# Reading an Antibody's Grip on a Caspase-1-A-like Protein

The surface in question is mostly helical. One patch mixes acidic and basic side chains with greasy ones, and beside it a second stretch runs from a helix into a loop near the chain's end. It belongs to a caspase-1-A-like protein from Acipenseroidei, perhaps only one domain of it, and an antibody Fv covers it with both chains. No laboratory measurements enter here: the structures and the binding effects alike are computational predictions.

Target: MYLFSHAVFFSVCRSSQPPVQRLMAMRKDFIEGVNVSVIGSLLDDLLQIRVLNDSEVEAVKQGETCTSAKARNLIDMVRKKGSEASKALLSKLEKRDPMFYKSLETV

Starting antibody: VH: EVQLQESGPSLVKPSQTLSLTCSVTGVSVTIYGLNWIRKFPGNKFEYMGYIGFSGSTKYNPSLKSRISFTRDTSKNQFYLKLNSVTTEDTATYYCAILRKGIWGAGTTVTVSS VL: DVVMTQSPVSLPVSLGDQASISCRSSQSLLFSNGKNSLHWFLQKPGQSPKLLIYKASNRFSGVPDRFSGSGSGTDFTFKISRVEAEDLGVYFCFQTLNNPITFGGGTKLEIK

Predicted structure:
């Protein structure tokens, strides 16, 4: 029935979690549109709830010089951590910049 | 490839409720939010509102008292209900994911006795 | 509501001409991130709208480079450097910064 359901090579099938898929769907627009103050607030929030550790927060803050690079690092790091981390980023983004979040949600 | 297709009645009587369906293929309705837009005769577009990927809704204030959006994740469909229609609701109705440039083909609804 | 004013209403051209369409908004469309929430689409008779330009100046995927957009704040311009027969139809601007999303009245590009 399903030729490519085996996990490693076929991760694009129904095994993907909705929060991870939602972050992927908004990725470009998040990178292009989020402002630096919101990134800072998101890092604080995600550190407080242990989605990110101090080293990961520092990598975003000090490892990148422009806002889009910080945004790319943040969203990619979080989505690669899986569904619960991705859900947390979505929740905190809605709280920190509701107007921007609404613009991404209409995607 | 994500595709959207509107369906519903082509004729509705005044004071009735217009119900439309947007069928989605190529992606789950839980991934993208959906916009409803209508085009009146004379090339006038009106935004009706959206239903987000979380299920939250936001409506054009001009329609807020008459309109609701829902979805069914098992059927992978979005729904529009517009209550108490008048002839002024005659339009072509579209569902769209605006930021991705994805629009349905549109469905024309005429409201008349 | 943000009022979107397009001009001209009708734009007759010869094939190969440059075309220019103006869109003005009653409020600034510049968002706090430095991006303008102003977009352009084309609708041909009997077809779905086709997105051409997003965030004032970015060509959407697959859109030929003869199409361009510019402007910021309240004044925006859409241009076609060399009009082709497939470009005929009605062009619309729209803004996504404020609810409700609002649309220009359209500019019909037609052969004279």
């Amino acid at each position: 029935m399903y030729l490519f359901s085996h996990a490693v090579f076929f991760s694009v099938c129904r095994s993907s979690q909705p929060p991870v898929q939602r972050l992927m769907a908004m990725r470009k627009d998040f990178i292009e549109g989020v402002n630096v103050s919101v990134i800072g607030s998101l890092l604080d929030d995600l550190l407080q709830i242990r989605v990110l550790n101090d080293s990961e927060v520092e990598a975003v803050k000090q490892g990148e010089t422009c806002t889009s690079a910080k945004a790319r690092n943040l969203i990619d790091m979080v989505r690669k951590k899986g569904s619960e981390a991705s859900k947390a980023l979505l929740s905190k983004l809605e709280k920190r910049d509701p107007m921007f979040y609404k613009s991404l949600e209409t995607v | 490839e994500v595709q959207l297709q509107e369906s519903g009645p082509s004729l509705v009587k005044p004071s009735q409720t217009l119900s439309l369906t947007c069928s989605v293929t190529g992606v789950s309705v839980t991934i993208y939010g959906l916009n409803w837009i209508r085009k009146f005769p004379g090339n006038k577009f009106e935004y009706m509102g959206y239903i987000g990927f979380s299920g939250s809704t936001k409506y054009n204030p001009s329609l807020k008292s008459r309109i609701s959006f829902t979805r069914d994740t098992s059927k992978n469909q979005f729904y529009l209900k517009l209550n108490s229609v008048t002839t002024e609701d005659t339009a072509t109705y579209y569902c769209a994911i605006l930021r991705k440039g994805i629009w349905g083909a549109g469905t024309t609804v005429t409201v008349s006795s | 509501d943000v009022v979107m004013t397009q001009s001209p209403v009708s734009l007759p051209v010869s094939l190969g001409d440059q075309a220019s369409i103006s869109c003005r908004s009653s409020q600034s469309l510049l968002f706090s991130n430095g991006k303008n929430s102003l977009h352009w689409f084309l609708q041909k008779p009997g077809q779905s709208p086709k997105l051409l330009i997003y965030k004032a100046s970015n060509r959407f995927s697959g859109v030929p480079d003869r199409f361009s957009g510019s402007g910021s704040g309240t004044d925006f311009t859409f241009k076609i450097s060399r009009v082709e027969a497939e470009d005929l139809g009605v062009y619309f601007c729209f803004q996504t910064l404020n609810n409700p999303i609002t649309f220009g009245g359209g500019t019909k590009l037609e052969i004279k």

Numbering runs sequentially along each chain. H: and L: mark the antibody's heavy and light chains; residues without a prefix belong to the target. The starting design is the first incumbent, and each candidate alters the incumbent of its moment.

## 1. H:K58R and H:R99K

Q: H:Lys58, in CDR-H2, has no lasting contact. H:Arg99, in CDR-H3, forms a salt bridge with Asp29 and rests against Val107. What happens when each basic residue is exchanged for the other kind?

A: Predicted binding is reduced, and the incumbent stays. Neither new side chain is placed reliably. Charge is conserved at both positions, so charge alone doesn't explain the loss.

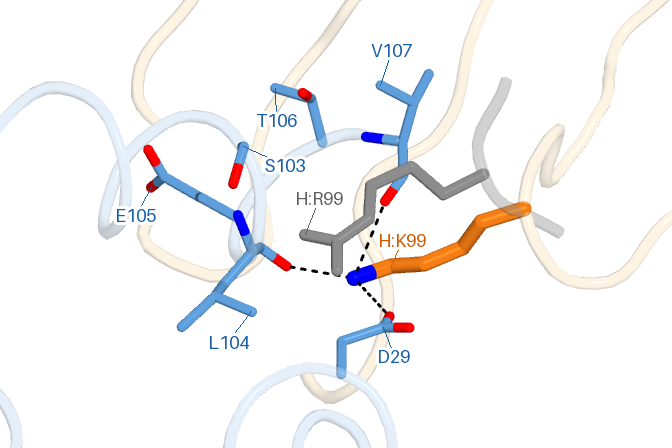
H:R99K near Asp29, Leu104 and Val107, with the old side chain gray, the new one orange and the target blue. These views use one predicted model apiece and draw its polar contacts as dashes; a bond that most other predictions lack is treated as absent in the text.

## 2. H:R99K and L:S37M

Q: H:R99K returns, again putting the Asp29 salt bridge and the Val107 contact at stake. Its partner now is L:S37M, in CDR-L1, where the serine touches nothing steadily. Does the new partner matter?

A: This candidate ranks far worse in the predictions, so the incumbent holds. The model is unsure of both new side chains, and the contacts don't say which substitution is responsible.

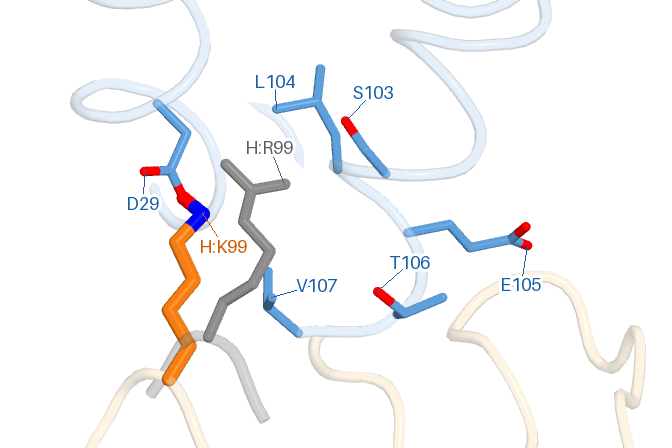
H:R99K near Asp29, Ser103 and Val107.

## 3. H:T57A and H:R99K

Q: H:Thr57, in CDR-H2, makes no steady contact. Can H:Lys99 take over from H:Arg99 at Asp29 and Val107 when H:T57A is the companion?

A: Predicted binding is essentially unchanged, and the incumbent stays. H:Lys99 keeps both the salt bridge and the Val107 contact, probably because it carries the same positive charge. Elsewhere, H:Lys100 loses its hydrogen bond to the backbone of Ala25.

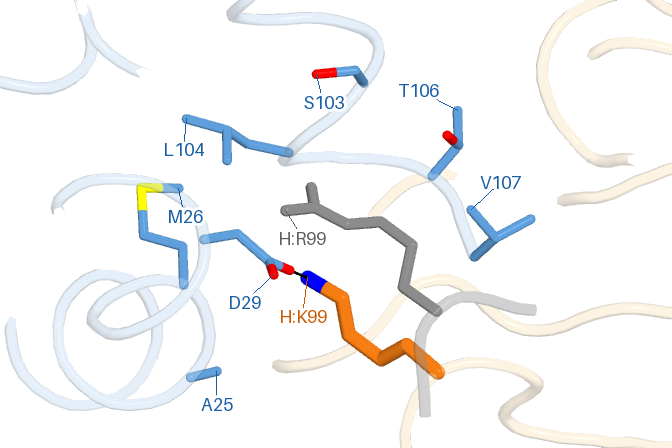
H:R99K near Ala25, Asp29 and Val107.

## 4. H:F53Y and L:Y54E

Q: H:Phe53, in CDR-H2, lies against Arg22, Met26, Tyr101 and Glu105. L:Tyr54, a framework residue, hydrogen-bonds to Lys28. What if the first gains a hydroxyl and the second becomes acidic?

A: The pair is predicted to weaken binding greatly; the incumbent remains. Neither replacement has a dependable position. A glutamate could in principle attract Lys28, so the contacts leave this result unexplained.

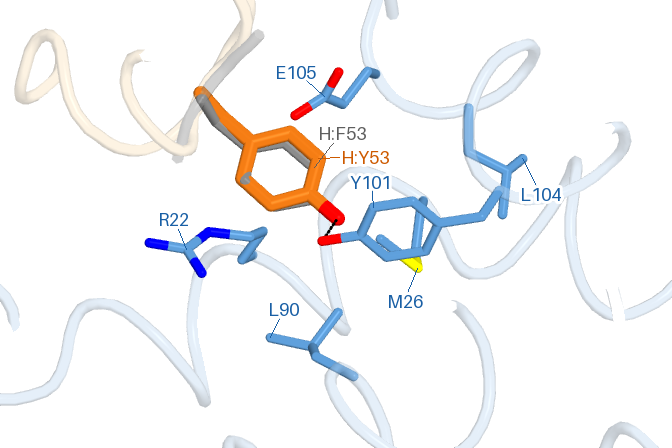
H:F53Y near Arg22, Met26, Tyr101 and Glu105.

## 5. H:R99K and L:K35F

Q: L:Lys35, in CDR-L1, only grazes Glu32, while H:Arg99 still holds Asp29 and Val107. What if the light-chain lysine becomes aromatic as H:R99K is tried again?

A: A large predicted loss follows, and the incumbent stays. Both new poses are uncertain. Phenylalanine gives up the positive charge near Glu32, which may contribute, though the pairing hides its share.

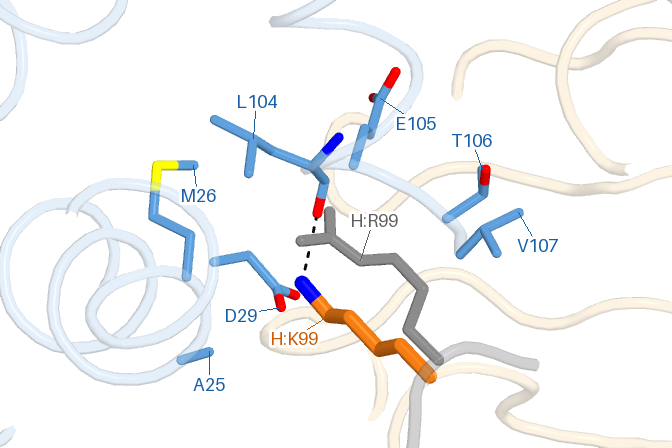
H:R99K near Met26, Asp29 and Val107.

## 6. H:I31A and H:G33S

Q: In CDR-H1, H:Ile31 nestles against Pro18, Gln21 and Arg22, and H:Gly33 shares a backbone-to-backbone hydrogen bond with Glu105. Can the first shrink while the second gains a side chain?

A: The candidate ranks far worse in the predictions and is set aside. The new residues can't be placed with confidence. Alanine offers less nonpolar surface than isoleucine, a plausible part of the loss.

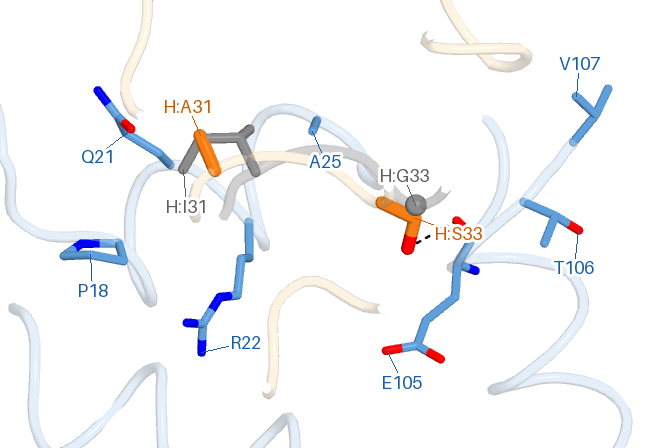
H:I31A and H:G33S near Pro18, Gln21, Arg22 and Glu105.

## 7. H:I31H and H:R99T

Q: Now H:Ile31, against Pro18, Gln21 and Arg22, becomes histidine, and H:Arg99, paired with Asp29 and touching Val107, becomes threonine. Can polar side chains serve here?

A: Predicted binding is strongly reduced; the incumbent stands. No trustworthy contacts emerge for either. Threonine has no charge with which to pair with Asp29, a likely handicap, but histidine's effect can't be separated from it.

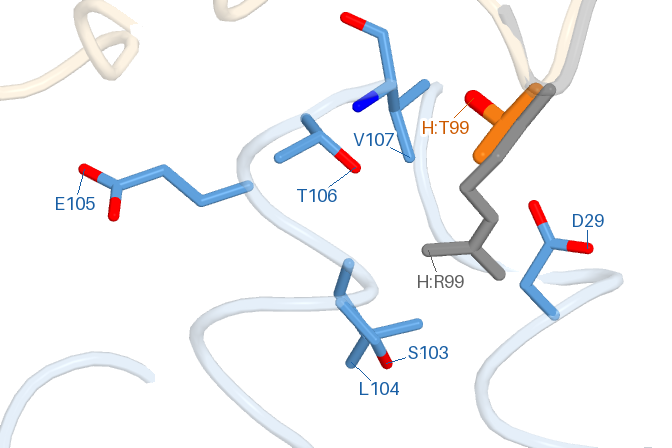
H:R99T laid onto the earlier design's pose, near Asp29, Leu104 and Val107.

## 8. H:T30W and H:G33S

Q: H:Thr30, in CDR-H1, hydrogen-bonds to Arg22 through its backbone, and H:Gly33 does so backbone to backbone with Glu105. What does a large aromatic at 30 do alongside the serine at 33?

A: It is predicted to diminish binding by a wide margin, so nothing is carried forward. The model commits to neither pose. Both side chains are larger than the originals, and crowding is a reasonable suspicion.

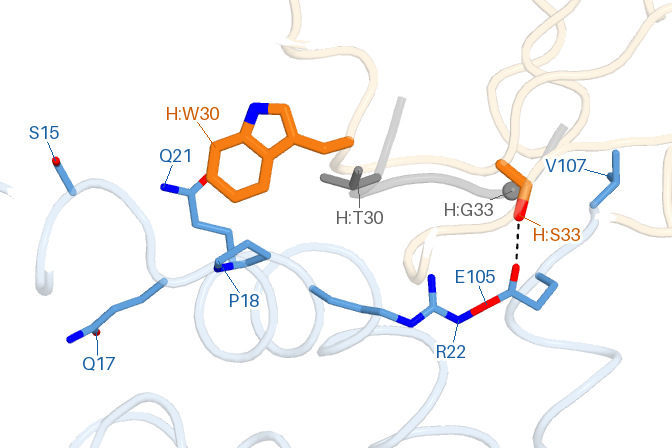
H:T30W and H:G33S near Pro18, Arg22 and Glu105.

## 9. H:G52R and L:F31M

Q: H:Gly52, in CDR-H2, has only marginal contact with Glu105; L:Phe31, in CDR-L1, lies on Phe100. Could an arginine reach the glutamate while methionine replaces the ring?

A: The candidate ranks worse in the predictions, and the incumbent stays. No reliable arginine–glutamate pairing appears. Methionine is nonpolar but lacks the aromatic ring facing Phe100, which may matter.

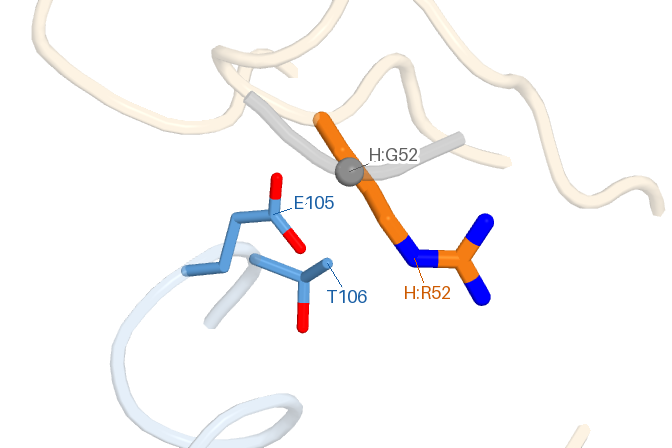
H:G52R near Glu105 and Thr106.

## 10. H:G33A and H:F53Y

Q: H:Gly33 has its backbone bond with Glu105, and H:Phe53 its contacts with Arg22, Met26, Tyr101 and Glu105. Are a single added methyl and a single added hydroxyl small enough to pass?

A: Together they bring a large predicted loss, leaving the incumbent in place. Neither new pose is firm. Tyrosine keeps the ring, so its added polarity may be what suits this spot poorly, but alanine could equally be at fault.

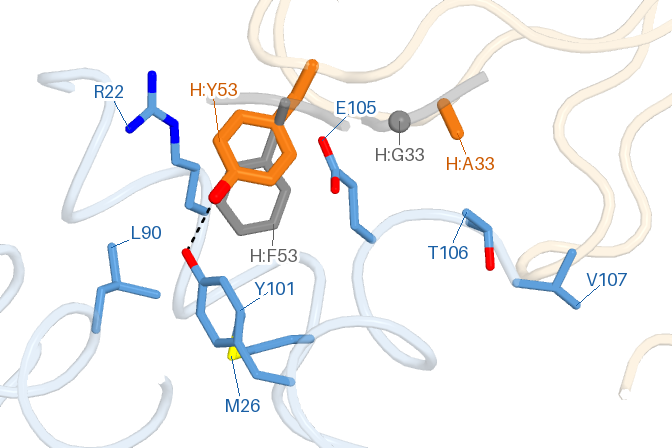
H:F53Y and H:G33A near Arg22, Met26, Tyr101 and Glu105.

## 11. H:I31G and H:F53P

Q: What remains if H:Ile31, on Pro18, Gln21 and Arg22, loses its side chain, and H:Phe53, on Arg22, Met26, Tyr101 and Glu105, becomes proline?

A: Predicted binding falls far below the incumbent's, which stays. The modelled positions are unreliable. Both substitutions remove nonpolar bulk, the likeliest common cause.

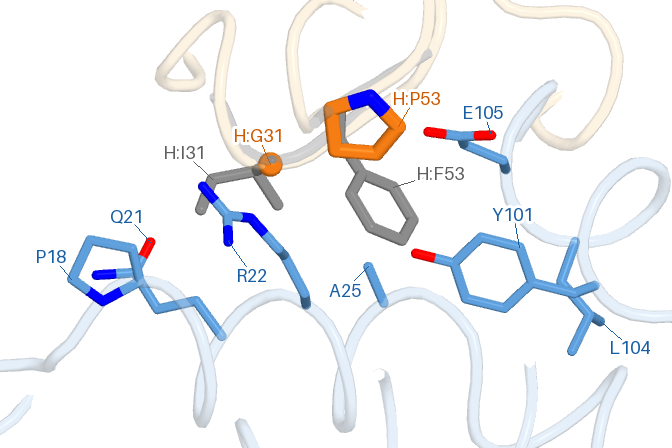
H:F53P and H:I31G laid onto the earlier design's pose, near Pro18, Arg22, Tyr101 and Glu105.

## 12. H:Y50F and L:S32K

Q: H:Tyr50, in CDR-H2, sits against Thr106, and L:Ser32, in CDR-L1, just brushes Asn35. What if the tyrosine loses its hydroxyl and the serine becomes a long, charged lysine?

A: The candidate ranks far worse in the predictions; the incumbent is kept. Neither new side chain is confidently placed, and the old contacts don't account for so large a drop.

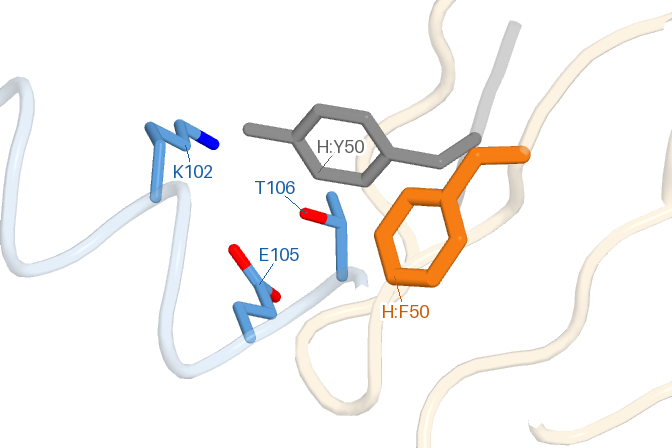
H:Y50F near Lys102, Glu105 and Thr106.

## 13. H:S56K and L:S37M

Q: H:Ser56, in CDR-H2, has only slight contact with Glu105. L:S37M, seen before, replaces a serine without steady contacts. Does a lysine at H:56 find a use?

A: Predicted binding is improved, and both substitutions pass into the new incumbent. H:Lys56 forms a salt bridge with Glu94, while L:Met37 still touches nothing steadily. The opposite charges probably help, though the two changes are not tested apart.

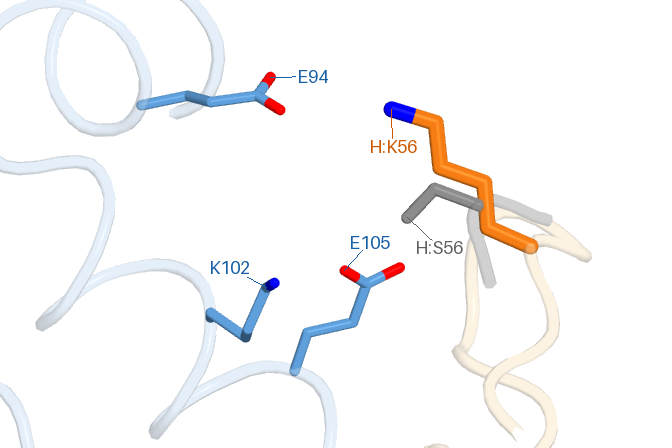
H:S56K near Glu94, Lys102 and Glu105.

## 14. H:I31P and L:S32G

Q: H:Ile31 still lies on Pro18, Gln21 and Arg22, and L:Ser32 still skims Asn35. Can proline, also nonpolar, stand in for isoleucine while the serine becomes glycine?

A: The pair is predicted to weaken binding severely, so the incumbent is retained. Both poses are doubtful. Proline has less nonpolar bulk than isoleucine, a possible reason.

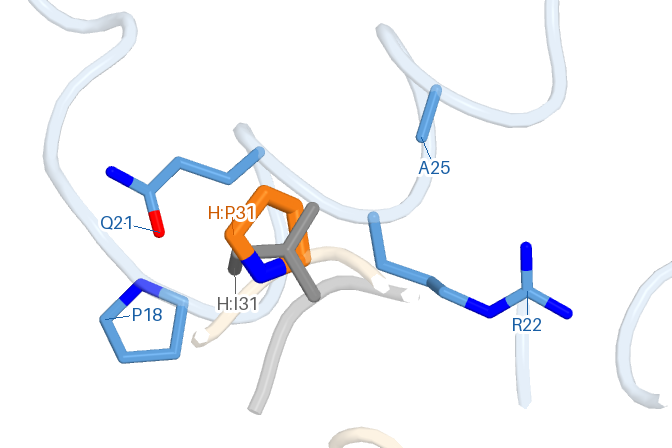
H:I31P near Pro18, Gln21, Arg22 and Ala25.

## 15. H:T57A and L:F60A

Q: Neither H:Thr57, in CDR-H2, nor L:Phe60, in CDR-L2, has a lasting contact. Can trimming two such residues change anything?

A: It is predicted to boost binding, and both alanines join the incumbent. Neither touches the target steadily, but the interface shifts. H:Tyr50 now lies on Glu105, and the backbones of H:Phe53 and H:Arg99 gain hydrogen bonds to Glu105 and Thr106. In exchange, H:Asn35 and H:Ser54 lose hydrogen bonds to Thr106 and Glu105, and H:Lys56 loses its Glu94 salt bridge. This mixed exchange doesn't clearly explain the gain.

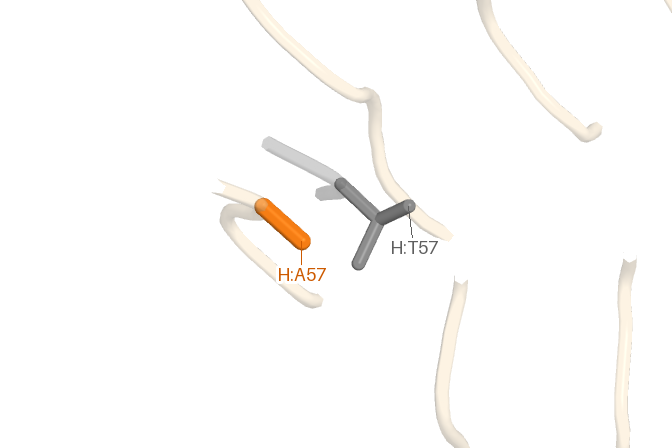
H:T57A, with no target residue close enough to be drawn.

## 16. H:L34M and H:K58R

Q: H:Leu34, in CDR-H1, and H:Lys58, in CDR-H2, both lack steady contacts. H:K58R has been tried before, beside H:R99K; what does it do beside H:L34M in this altered incumbent?

A: There is a further predicted gain, and both substitutions are kept. H:Arg58 forms salt bridges with Glu94 and Glu105 and lies along Lys102, despite the like charges. H:Met34 still makes no steady contact. H:Arg99 gains a hydrogen bond to the backbone of Ser103 but leaves Met26 and Val107. The two acidic partners of H:Arg58 are the likeliest source of the gain.

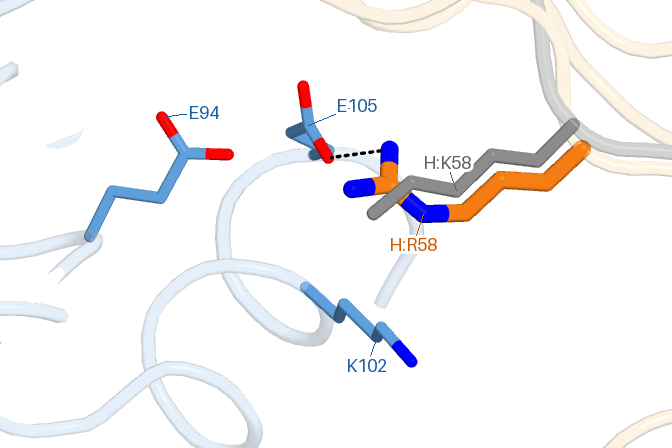
H:K58R near Glu94, Lys102 and Glu105.

## The design that leads

The last incumbent is the overall best, predicted to bind far better than the start. It carries H:L34M, H:S56K, H:T57A, H:K58R, L:S37M and L:F60A.

Final antibody: VH: EVQLQESGPSLVKPSQTLSLTCSVTGVSVTIYGMNWIRKFPGNKFEYMGYIGFSGKARYNPSLKSRISFTRDTSKNQFYLKLNSVTTEDTATYYCAILRKGIWGAGTTVTVSS VL: DVVMTQSPVSLPVSLGDQASISCRSSQSLLFSNGKNMLHWFLQKPGQSPKLLIYKASNRASGVPDRFSGSGSGTDFTFKISRVEAEDLGVYFCFQTLNNPITFGGGTKLEIK

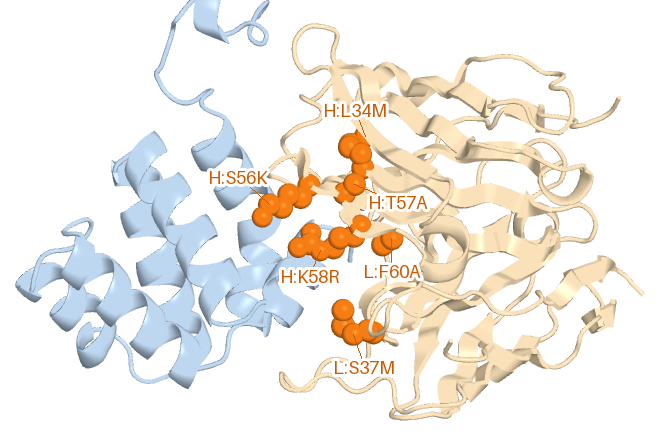
The whole final complex, target pale blue and binder pale orange, with side chains that differ from the start as orange spheres.

## What this target wants from a binder

The predictions favor a nonpolar side chain with isoleucine's bulk at H:31, facing Pro18, Gln21 and Arg22: alanine, histidine, glycine and proline all accompany large losses. They favor glycine at H:33, beside Glu105, and phenylalanine at H:53, near Met26 and Tyr101. Because every one of these tests came in a pair, the blame remains shared.

Positive charge suits the acidic residues. H:Arg99 meets Asp29; lysine there ranges from neutral to far worse depending on its company, and threonine appears only in a poor pair. H:Arg58 meets Glu94 and Glu105 in the best design, yet the same substitution sat in a losing pair earlier. H:Lys56 helped make a gain, though its salt bridge later vanished.

On the light chain, L:Phe31 lies on Met99 and Phe100, L:Lys35 on Glu32, L:Tyr54 bonds to Lys28, and L:Lys55 pairs with Asp29. Changes at the first three appear only in losing pairs; L:Lys55 was never varied.

What to avoid, on these predictions, is shrinking H:31, adding a side chain at H:33, or altering H:Phe53. Positions without direct contact, such as H:34, H:57, L:37 and L:60, can take substitutions in winning combinations, but H:57 and L:37 also show that the outcome depends on the partner.